# A minibinder interface on General stress protein 26

A phenylalanine on a strand of General stress protein 26, from Pseudomonadota, projects into the hydrophobic face of a 67-residue helical minibinder. All structures and binding effects described here come from computational prediction, and none from experiment.

Target sequence: MQRSQEFKNVAQAMGKIDFCMMQTVGEQGVRTRPMSNNGEVEYDGDNWFFTSADTVKVREIQQDARVQLVFVDSQAVNFIAVWGRGEVVEDAGLKKKLWREELKEWFPEGPEDKDVLLIKVSATRIQSWGQMGEHVLHLDA

Starting binder: GNLDLGLSSENLQAWVDFLKLLKAWDKFKASKGKKKRKKARKAFLKAVSKFPDPDVNAIRKALAKRQ

A model of the two together, with the target as the first chain:
């Protein structure tokens, strides 16, 4: 899959941002919470997040896959919004591959914890603003 | 449509709180020494606590006993 220079610029900027806001669709409206971004993984159109299985975001994503992520660079004036589809993933090998040691502060049982799941957010549209310029990217049809 | 979940006026307070969370995180990353790092970590956890449960409560519980 070939990626434009605009996509590569967005991916590089996203990799420097440690937290994003994740918005999910609930019965009583949109819910939002901060999620940790793994900048060590090269962004390819999919974002991966660790989560506890017994949470509202997991239930909401399983019922309505629409997800928005918003990355804000607090040092530079750069904003990245990702609209995509979320999927809850149960995959022990992938958890070990994506695991980072600092995650033990959030998930002390480590990557073998069966109550820890992954959320995959596959982007369909990305929009960026700020010093990197204003861009709109469409990632599927 | 409903696929466009962008920012709305009712989310404004959540975004103010998020910017404060990012600032507290930056201070934690830059902190040196056990005392300053512990203080910065406490401030970060306080910023996290402003977001709705239950998604935030699991994070708070995992971190609260590590100070």
């Amino acid at each position: 899959m070939q990626r434009s220079q605009e996509f590569k610029n967005v991916a590089q900027a996203m990799g420097k941002i440690d937290f994003c806001m994740m918005q999910t669709v609930g019965e009583q409206g949109v819910r939002t919470r901060p999620m940790s971004n793994n900048g060590e993984v090269e962004y390819d159109g999919d974002n991966w997040f660790f989560t506890s299985a017994d949470t509202v975001k997991v239930r909401e994503i399983q019922q309505d896959a629409r997800v928005q992520l918003v990355f804000v660079d607090s040092q530079a004036v750069n904003f990245i919004a990702v609209w995509g589809r979320g999927e809850v993933v149960e995959d022990a090998g992938l958890k070990k591959k994506l695991w980072r040691e600092e995650l033990k502060e959030w998930f002390p049982e480590g990557p073998e914890d069966k109550d820890v799941l992954l959320i995959k957010v596959s982007a369909t549209r990305i929009q960026s603003w700020g010093q990197m310029g204003e861009h709109v990217l469409h990632l599927d049809a | 449509g409903n696929l466009d979940l962008g920012l709305s006026s009712e989310n404004l307070q959540a975004w103010v709180d998020f910017l404060k969370l990012l600032k507290a995180w930056d201070k934690f990353k830059a902190s040196k020494g056990k005392k300053k790092r512990k203080k910065a970590r406490k401030a970060f956890l306080k910023a996290v606590s402003k977001f709705p449960d239950p998604d935030v409560n699991a994070i708070r519980k995992a971190l609260a006993k590590r100070q």

That phenylalanine, target Phe19, is surrounded by binder Phe18, Leu21, Leu22 and Trp25 from helix 1 and Phe44 from helix 2. Each mutant is compared with the parent sequence, meaning the best design up to that point, and its changes are carried forward only where stated.

## The N-terminal loop and helix 1

The combination of L5D, D26T and F51S is predicted to be strongly deleterious. In the parent, binder Leu5 lies against target Val25, Arg66, Val67 and Gln68, binder Asp26 hydrogen-bonds to target Ser74 and Gln75, and binder Phe51 covers target Met21 and Pro34. The mutant cannot be placed reliably. Making two hydrophobic anchors polar is a plausible cause, although no change is isolated.

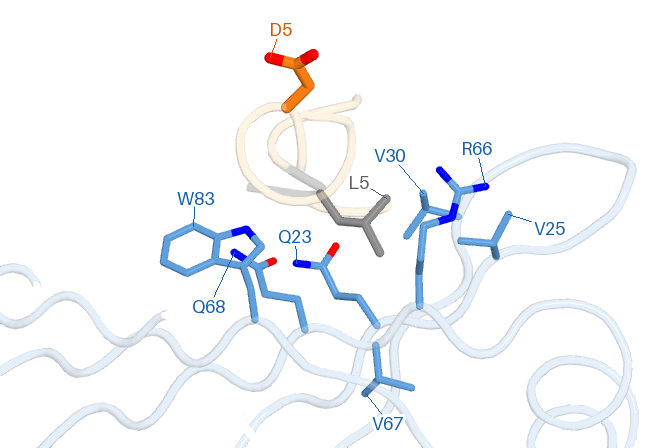
L5D, overlaid on the parent pose, with the old side chain gray, the new one orange and target residues, including Gln23, Val25 and Gln68, blue. These views use one predicted model apiece and draw its polar contacts as dashes; the text follows the consensus of the predictions, so the two can differ.

Pairing L22F with D26Q is predicted to be deleterious. Binder Leu22 normally fits against target Phe19 and Val72, one helical turn from binder Asp26. Larger side chains may fit this stretch less well, but the mutant's position is too uncertain to tell.

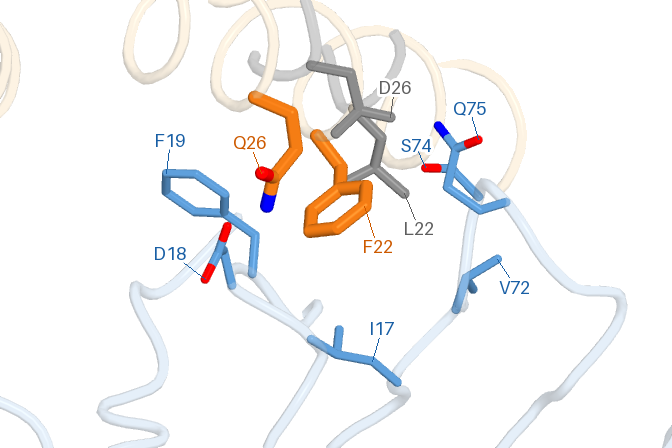
L22F and D26Q, overlaid on the parent pose, near target Phe19, Val72, Ser74 and Gln75.

Together, L5F, P54M and K61H are predicted to be beneficial, and this mutant becomes the parent sequence. Binder Phe5 keeps the backbone hydrogen bond to target Gln23 and extends its reach to target Val30 and Trp83. Binder Met54 meets target Phe19 and Pro34, where proline had no lasting contact, while position 61 stays unengaged. The pose shifts, bringing binder Asp53 to target Val56 and costing contacts with target Glu105 and Trp106. Added hydrophobic burial at positions 5 and 54 may explain the gain, but their shares are unknown.

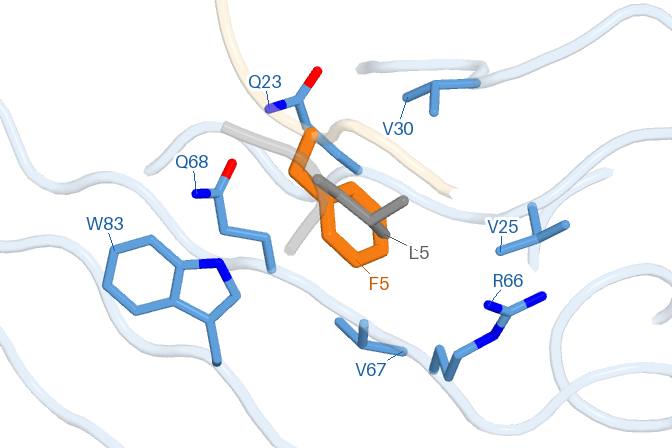
L5F among target Gln23, Val25, Val30, Gln68 and Trp83.

W15F, in helix 1, is predicted to be deleterious. Both rings rest against target Met21 and Val70, and nearby binder Leu3 trades its contact with target Val25 for a backbone hydrogen bond to Trp83. These contacts do not explain the loss, though the larger indole may cover the patch more fully.

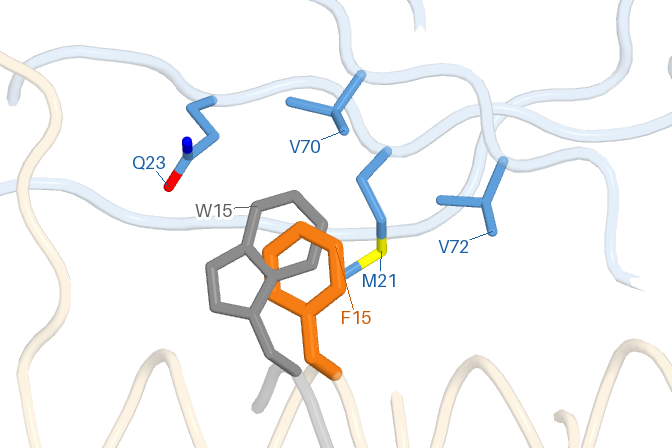
W15F beside target Met21, Gln23, Val70 and Val72.

## The hydrophobic center and its flanks

A mutant carrying F51K and I59Y is predicted to be strongly deleterious. Binder Phe51 touches target Pro34 in the parent, whereas lysine finds no stable partner. Binder Tyr59 reaches target Trp106, which isoleucine does not in this parent, but binder Met54 leaves target Phe19. The new aromatic contact apparently cannot offset a charge placed in the hydrophobic cluster, although either change could contribute.

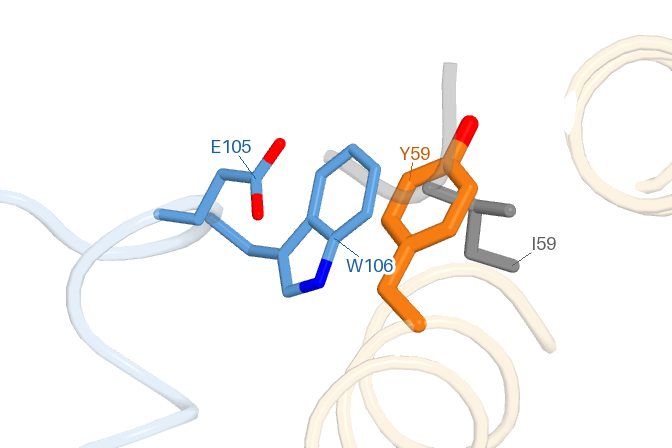
I59Y next to target Glu105 and Trp106.

On its own, F44S is predicted to be strongly deleterious. The helix 2 phenylalanine contacts target Phe19, and serine does not. Binder Met54 also loses Phe19, and binder Asn11 loses its hydrogen bond to target Gln23. The ring therefore seems both to cover the target and to brace the surrounding binder structure.

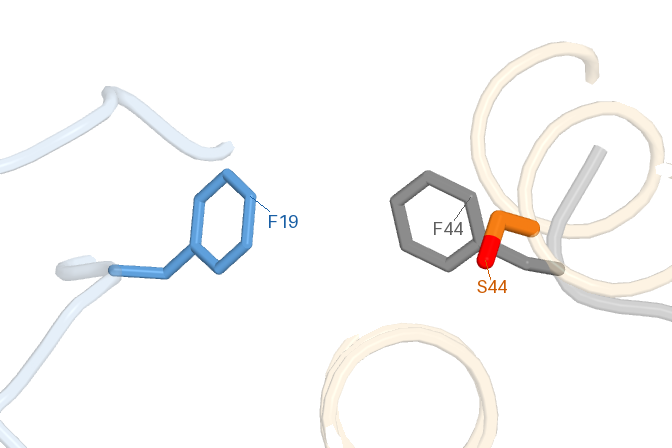
F44S facing target Phe19.

F18L combined with D26T is predicted to be strongly deleterious. Binder Phe18 spans target Phe19, Cys20, Met21, Pro34 and Val72, while binder Asp26 hydrogen-bonds to target Gln75. No dependable arrangement emerges for the mutant. Leucine may be too small for this broad surface, but threonine, which is less suited to helices, could also be responsible.

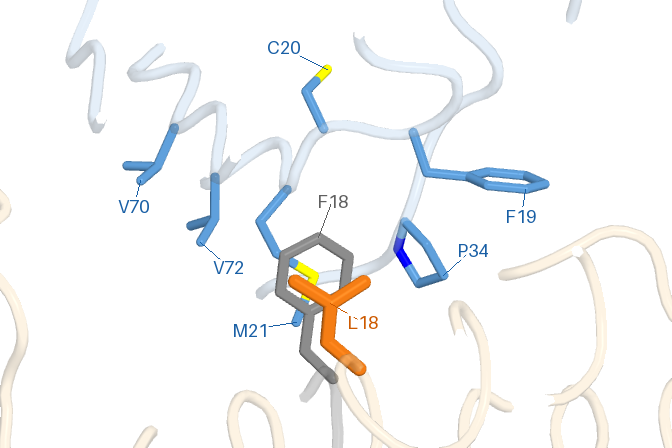
F18L amid target Phe19, Cys20, Met21, Pro34 and Val72.

The single change L21W is predicted to be deleterious. Tryptophan retains the leucine's contact with target Phe19 and adds Pro34. Elsewhere, binder Phe5, Asn11 and Asp53 lose contacts with target Arg66, Gln23 and Arg33, respectively, and binder Lys65 approaches the like-charged target Arg100. Extra bulk at the center may thus disturb the edges.

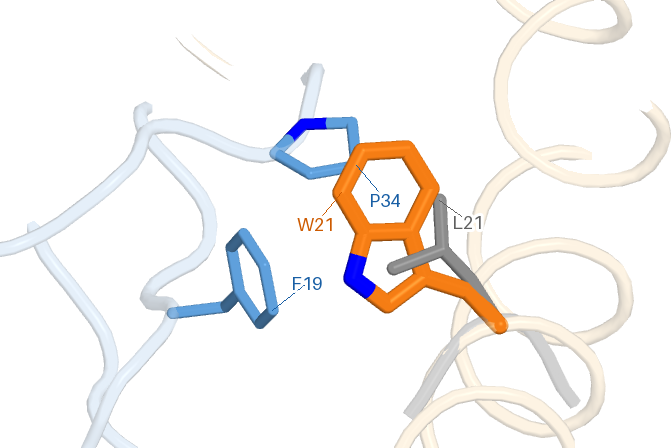
L21W against target Phe19 and Pro34.

## Helix 3 and the loop before it

A58T is predicted to be strongly beneficial and enters the parent sequence. Alanine makes no persistent contact, whereas threonine lies against target Met35 and Ser36 and hydrogen-bonds to the backbone of target Phe50. Its neighbors engage too: binder Asp55 meets target Thr55, binder Asn57 hydrogen-bonds to target Ser52, and binder His61 reaches target Ser36. A small side chain offering both a methyl and a hydroxyl group appears to seat helix 3 against these strands.

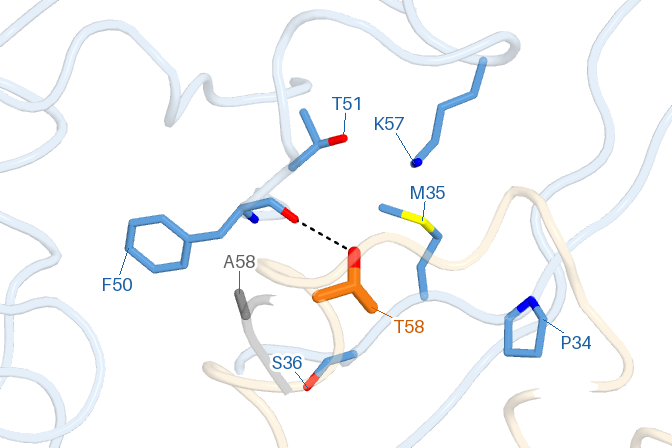
A58T, with the earlier binder overlaid on the new pose, near target Met35, Ser36 and Phe50.

In the preceding loop, D53G is predicted to be deleterious. Binder Asp53 forms salt bridges with target Arg33 and Lys57 and hydrogen-bonds to the backbone of target Val56 and Lys57. Glycine preserves only a main-chain hydrogen bond to Lys57. Losing the carboxylate at this basic patch probably accounts for the decline, perhaps along with greater loop flexibility.

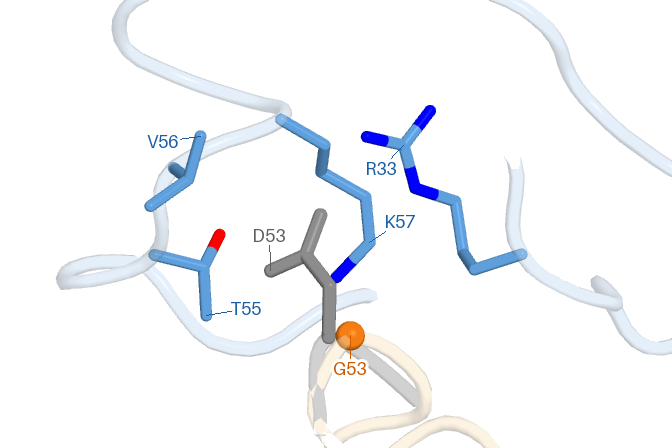
D53G beside target Arg33, Thr55, Val56 and Lys57.

The triple mutant W15M, K29Y and R60W is predicted to be strongly deleterious. Binder Met15 only grazes target Met21 and Val72, binder Tyr29 gives up the lysine's salt bridge to target Asp18, and binder Trp60 keeps the arginine's contact with target Trp106 but not Phe107. The pose moves, and binder Phe18 loses target Cys20 and Val72. Any of the three changes could be at fault.

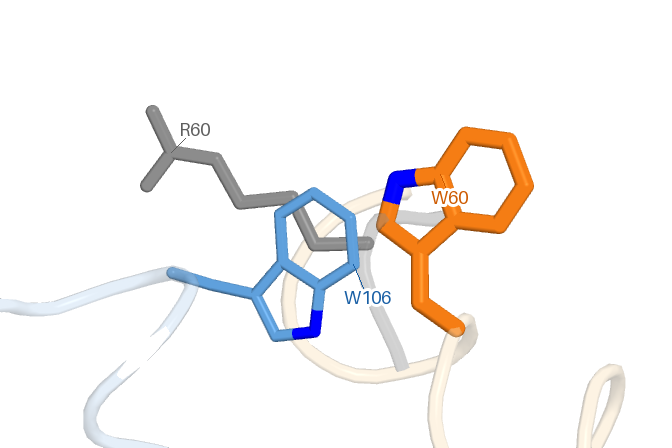
R60W, with the earlier binder overlaid on the new pose, beside target Trp106.

## The loop phenylalanines and the helical faces

Introduced alone, F51D is predicted to be strongly deleterious. The binder's ring covers target Met21 and Pro34, while aspartate merely brushes target Thr32, Arg33 and Pro34. The nearby arginine does not rescue the acid, which suggests that this position needs nonpolar bulk, consistent with the earlier mutants containing serine or lysine here.

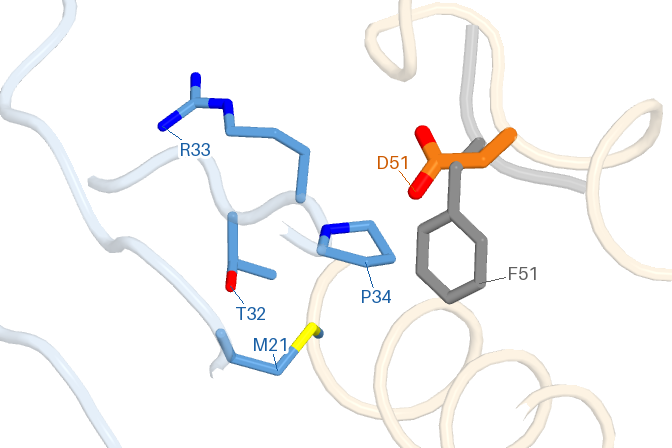
F51D near target Met21, Thr32, Arg33 and Pro34.

Combining F5N, A14F and R60Y is predicted to be strongly deleterious. In the parent, binder Phe5 occupies the patch around target Val25, Val30 and Trp83, binder Ala14 skims target Met21 and Thr32, and binder Arg60 lies along target Trp106 and Phe107. The mutant has no well-defined placement. Lost burial at position 5 and crowding at position 14 are both possible causes.

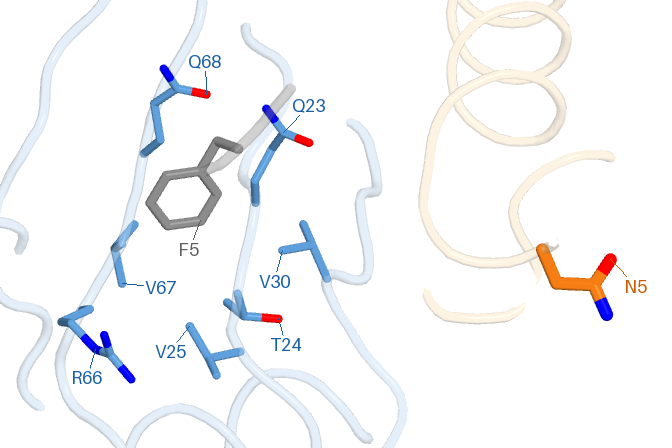
F5N, overlaid on the parent pose, near target Gln23, Val25, Val30 and Gln68.

N57I with Q67E is predicted to be beneficial, and both changes join the parent sequence. Binder Asn57 hydrogen-bonds to target Ser52 and touches Phe107, whereas isoleucine settles among target Phe50, Thr51, Trp99, Leu103, Phe107 and Val116. Binder His61 also gains a hydrogen bond to target Asn38. At the C-terminus, binder Glu67 loses the glutamine's contact with target Trp106. Filling the largely hydrophobic pocket is the likelier source of the gain, though neither change is tested alone.

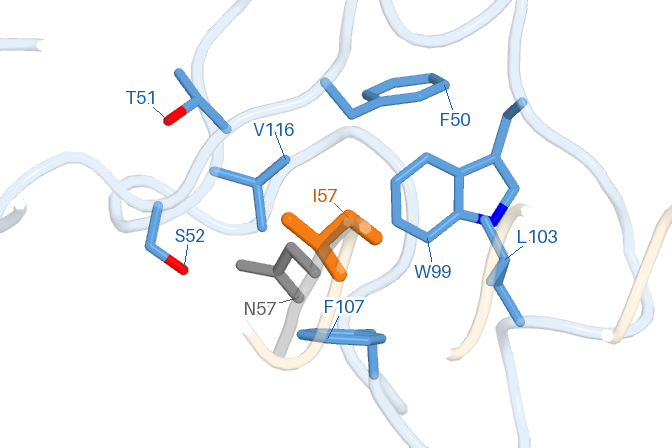
N57I among target Phe50, Trp99, Leu103, Phe107 and Val116.

The set F5I, F18N and F51V is predicted to be deleterious. Binder Ile5 retains only target Gln23 and Gln68. Binder Asn18 touches target Met21 and Arg33 but abandons the rest of the ring's footprint, and binder Val51 keeps target Pro34 without Met21. Each smaller residue covers less nonpolar surface, which plausibly underlies the combined effect.

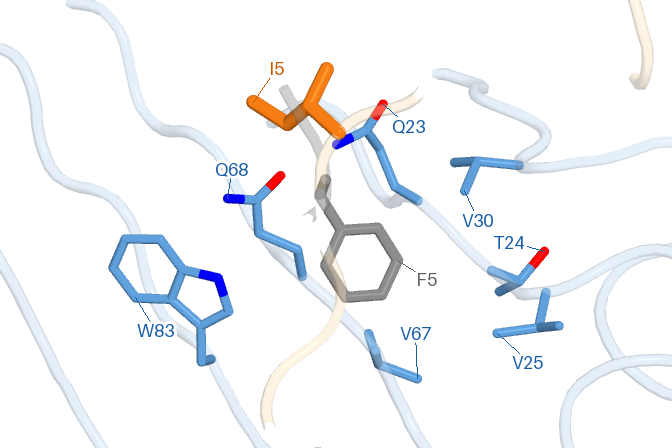
F5I with target Gln23, Val25, Val30, Gln68 and Trp83.

Jointly, F5L and H61K are predicted to be strongly deleterious. Leucine, the starting residue at binder position 5, now makes only glancing contact with target Gln23 and Gln68. Binder His61 hydrogen-bonds to target Ser36 and Asn38 and touches Phe50 and Arg100, while lysine simply rests against Asn38. Both reversions may matter, since the histidine, unengaged when introduced, has become part of the interface.

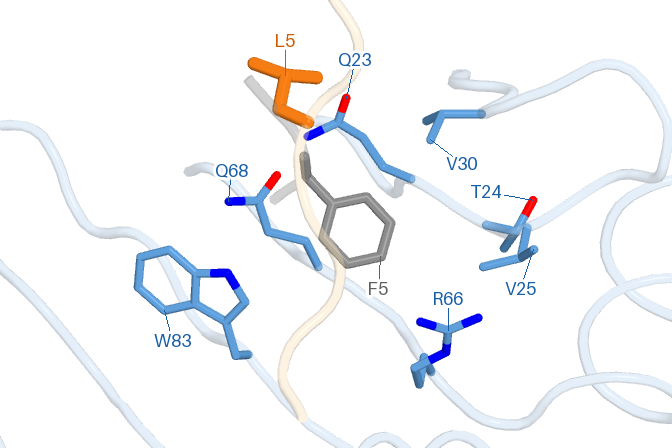
F5L with target Gln23, Val25, Val30, Gln68 and Trp83.

## Around target Asp18 and Phe19

The mutant bearing F18A, L21F and K65E is predicted to be strongly deleterious. Binder Ala18 reaches only target Met21. Binder Phe21 adds target Pro34, but binder Leu22 and Phe44 lose target Phe19. Binder Lys65 forms a salt bridge with target Asp18 and hydrogen-bonds to Ser36 and nearby backbone, whereas glutamate sets a negative charge beside Asp18. A hollowed center and charge repulsion may both contribute.

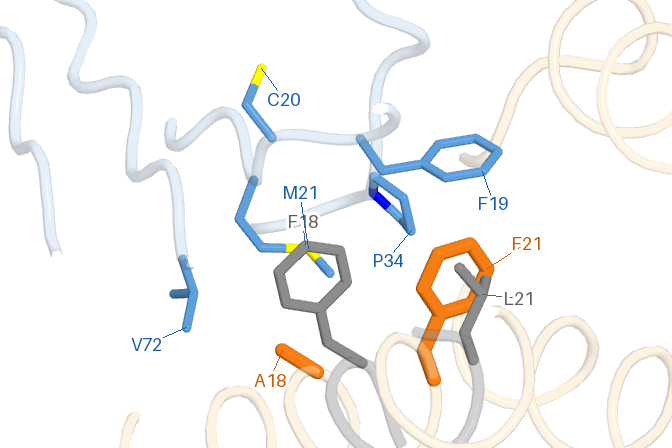
F18A and L21F near target Phe19, Cys20, Met21, Pro34 and Val72.

R66Y is predicted to be neutral, and the parent sequence is retained. Binder Arg66 forms a salt bridge with target Asp18, and tyrosine instead lies against that residue and hydrogen-bonds to it. Binder Lys65 loses hydrogen bonds to target Ser36 and the Asp18 backbone. The gains and losses appear roughly to cancel.

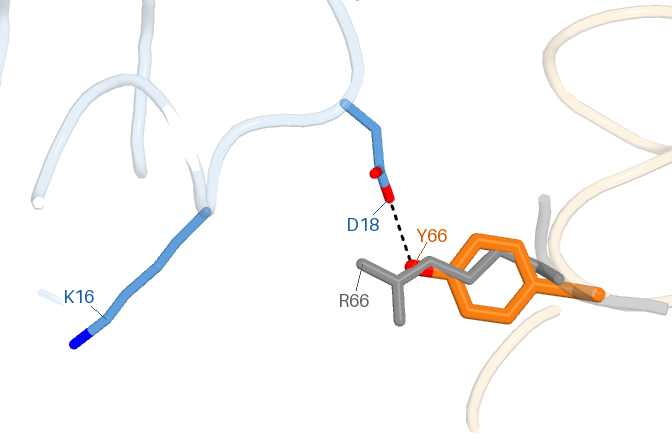
R66Y beside target Lys16 and Asp18.

## The complete interface

The best design carries L5F, P54M, N57I, A58T, K61H and Q67E. Together these changes are predicted to be strongly beneficial relative to the start, and the interface is modelled with confidence.

Final binder: GNLDFGLSSENLQAWVDFLKLLKAWDKFKASKGKKKRKKARKAFLKAVSKFPDMDVITIRHALAKRE

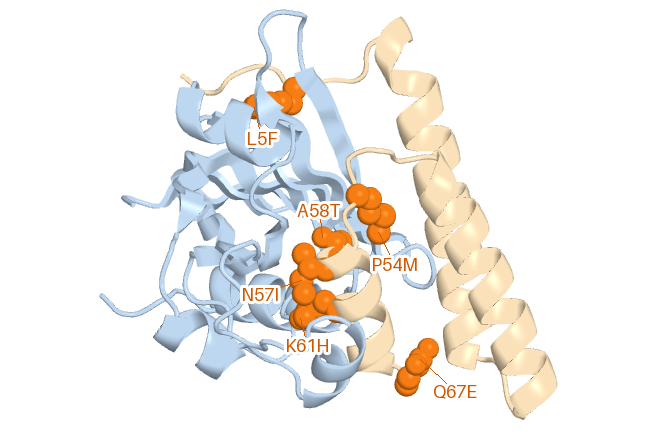
The final complex, with the target pale blue, the binder pale orange and the side chains that differ from the start as orange spheres.

The predictions favor a binder that covers target Phe19, Met21 and Pro34 with hydrophobic side chains: phenylalanine at binder positions 18, 44 and 51, tryptophan at 15, and leucine in preference to tryptophan at 21. They also favor a phenylalanine at position 5 reaching target Val30 and Trp83, although the evidence for positions 5 and 18 comes only from combined changes.

Around helix 3, the modelled preference is for aspartate at binder position 53 against target Arg33 and Lys57, and threonine at 58 against target Met35 and Ser36. Combined changes further suggest isoleucine at 57 for the pocket lined by target Trp99 and Phe107, a hydrogen-bonding histidine at 61, and lysine at 65 facing target Asp18. Position 66 accepts arginine or tyrosine. The predictions disfavor shrinking the aromatic anchors or making them polar, removing the acid at position 53 and, less certainly, placing a negative charge beside target Asp18.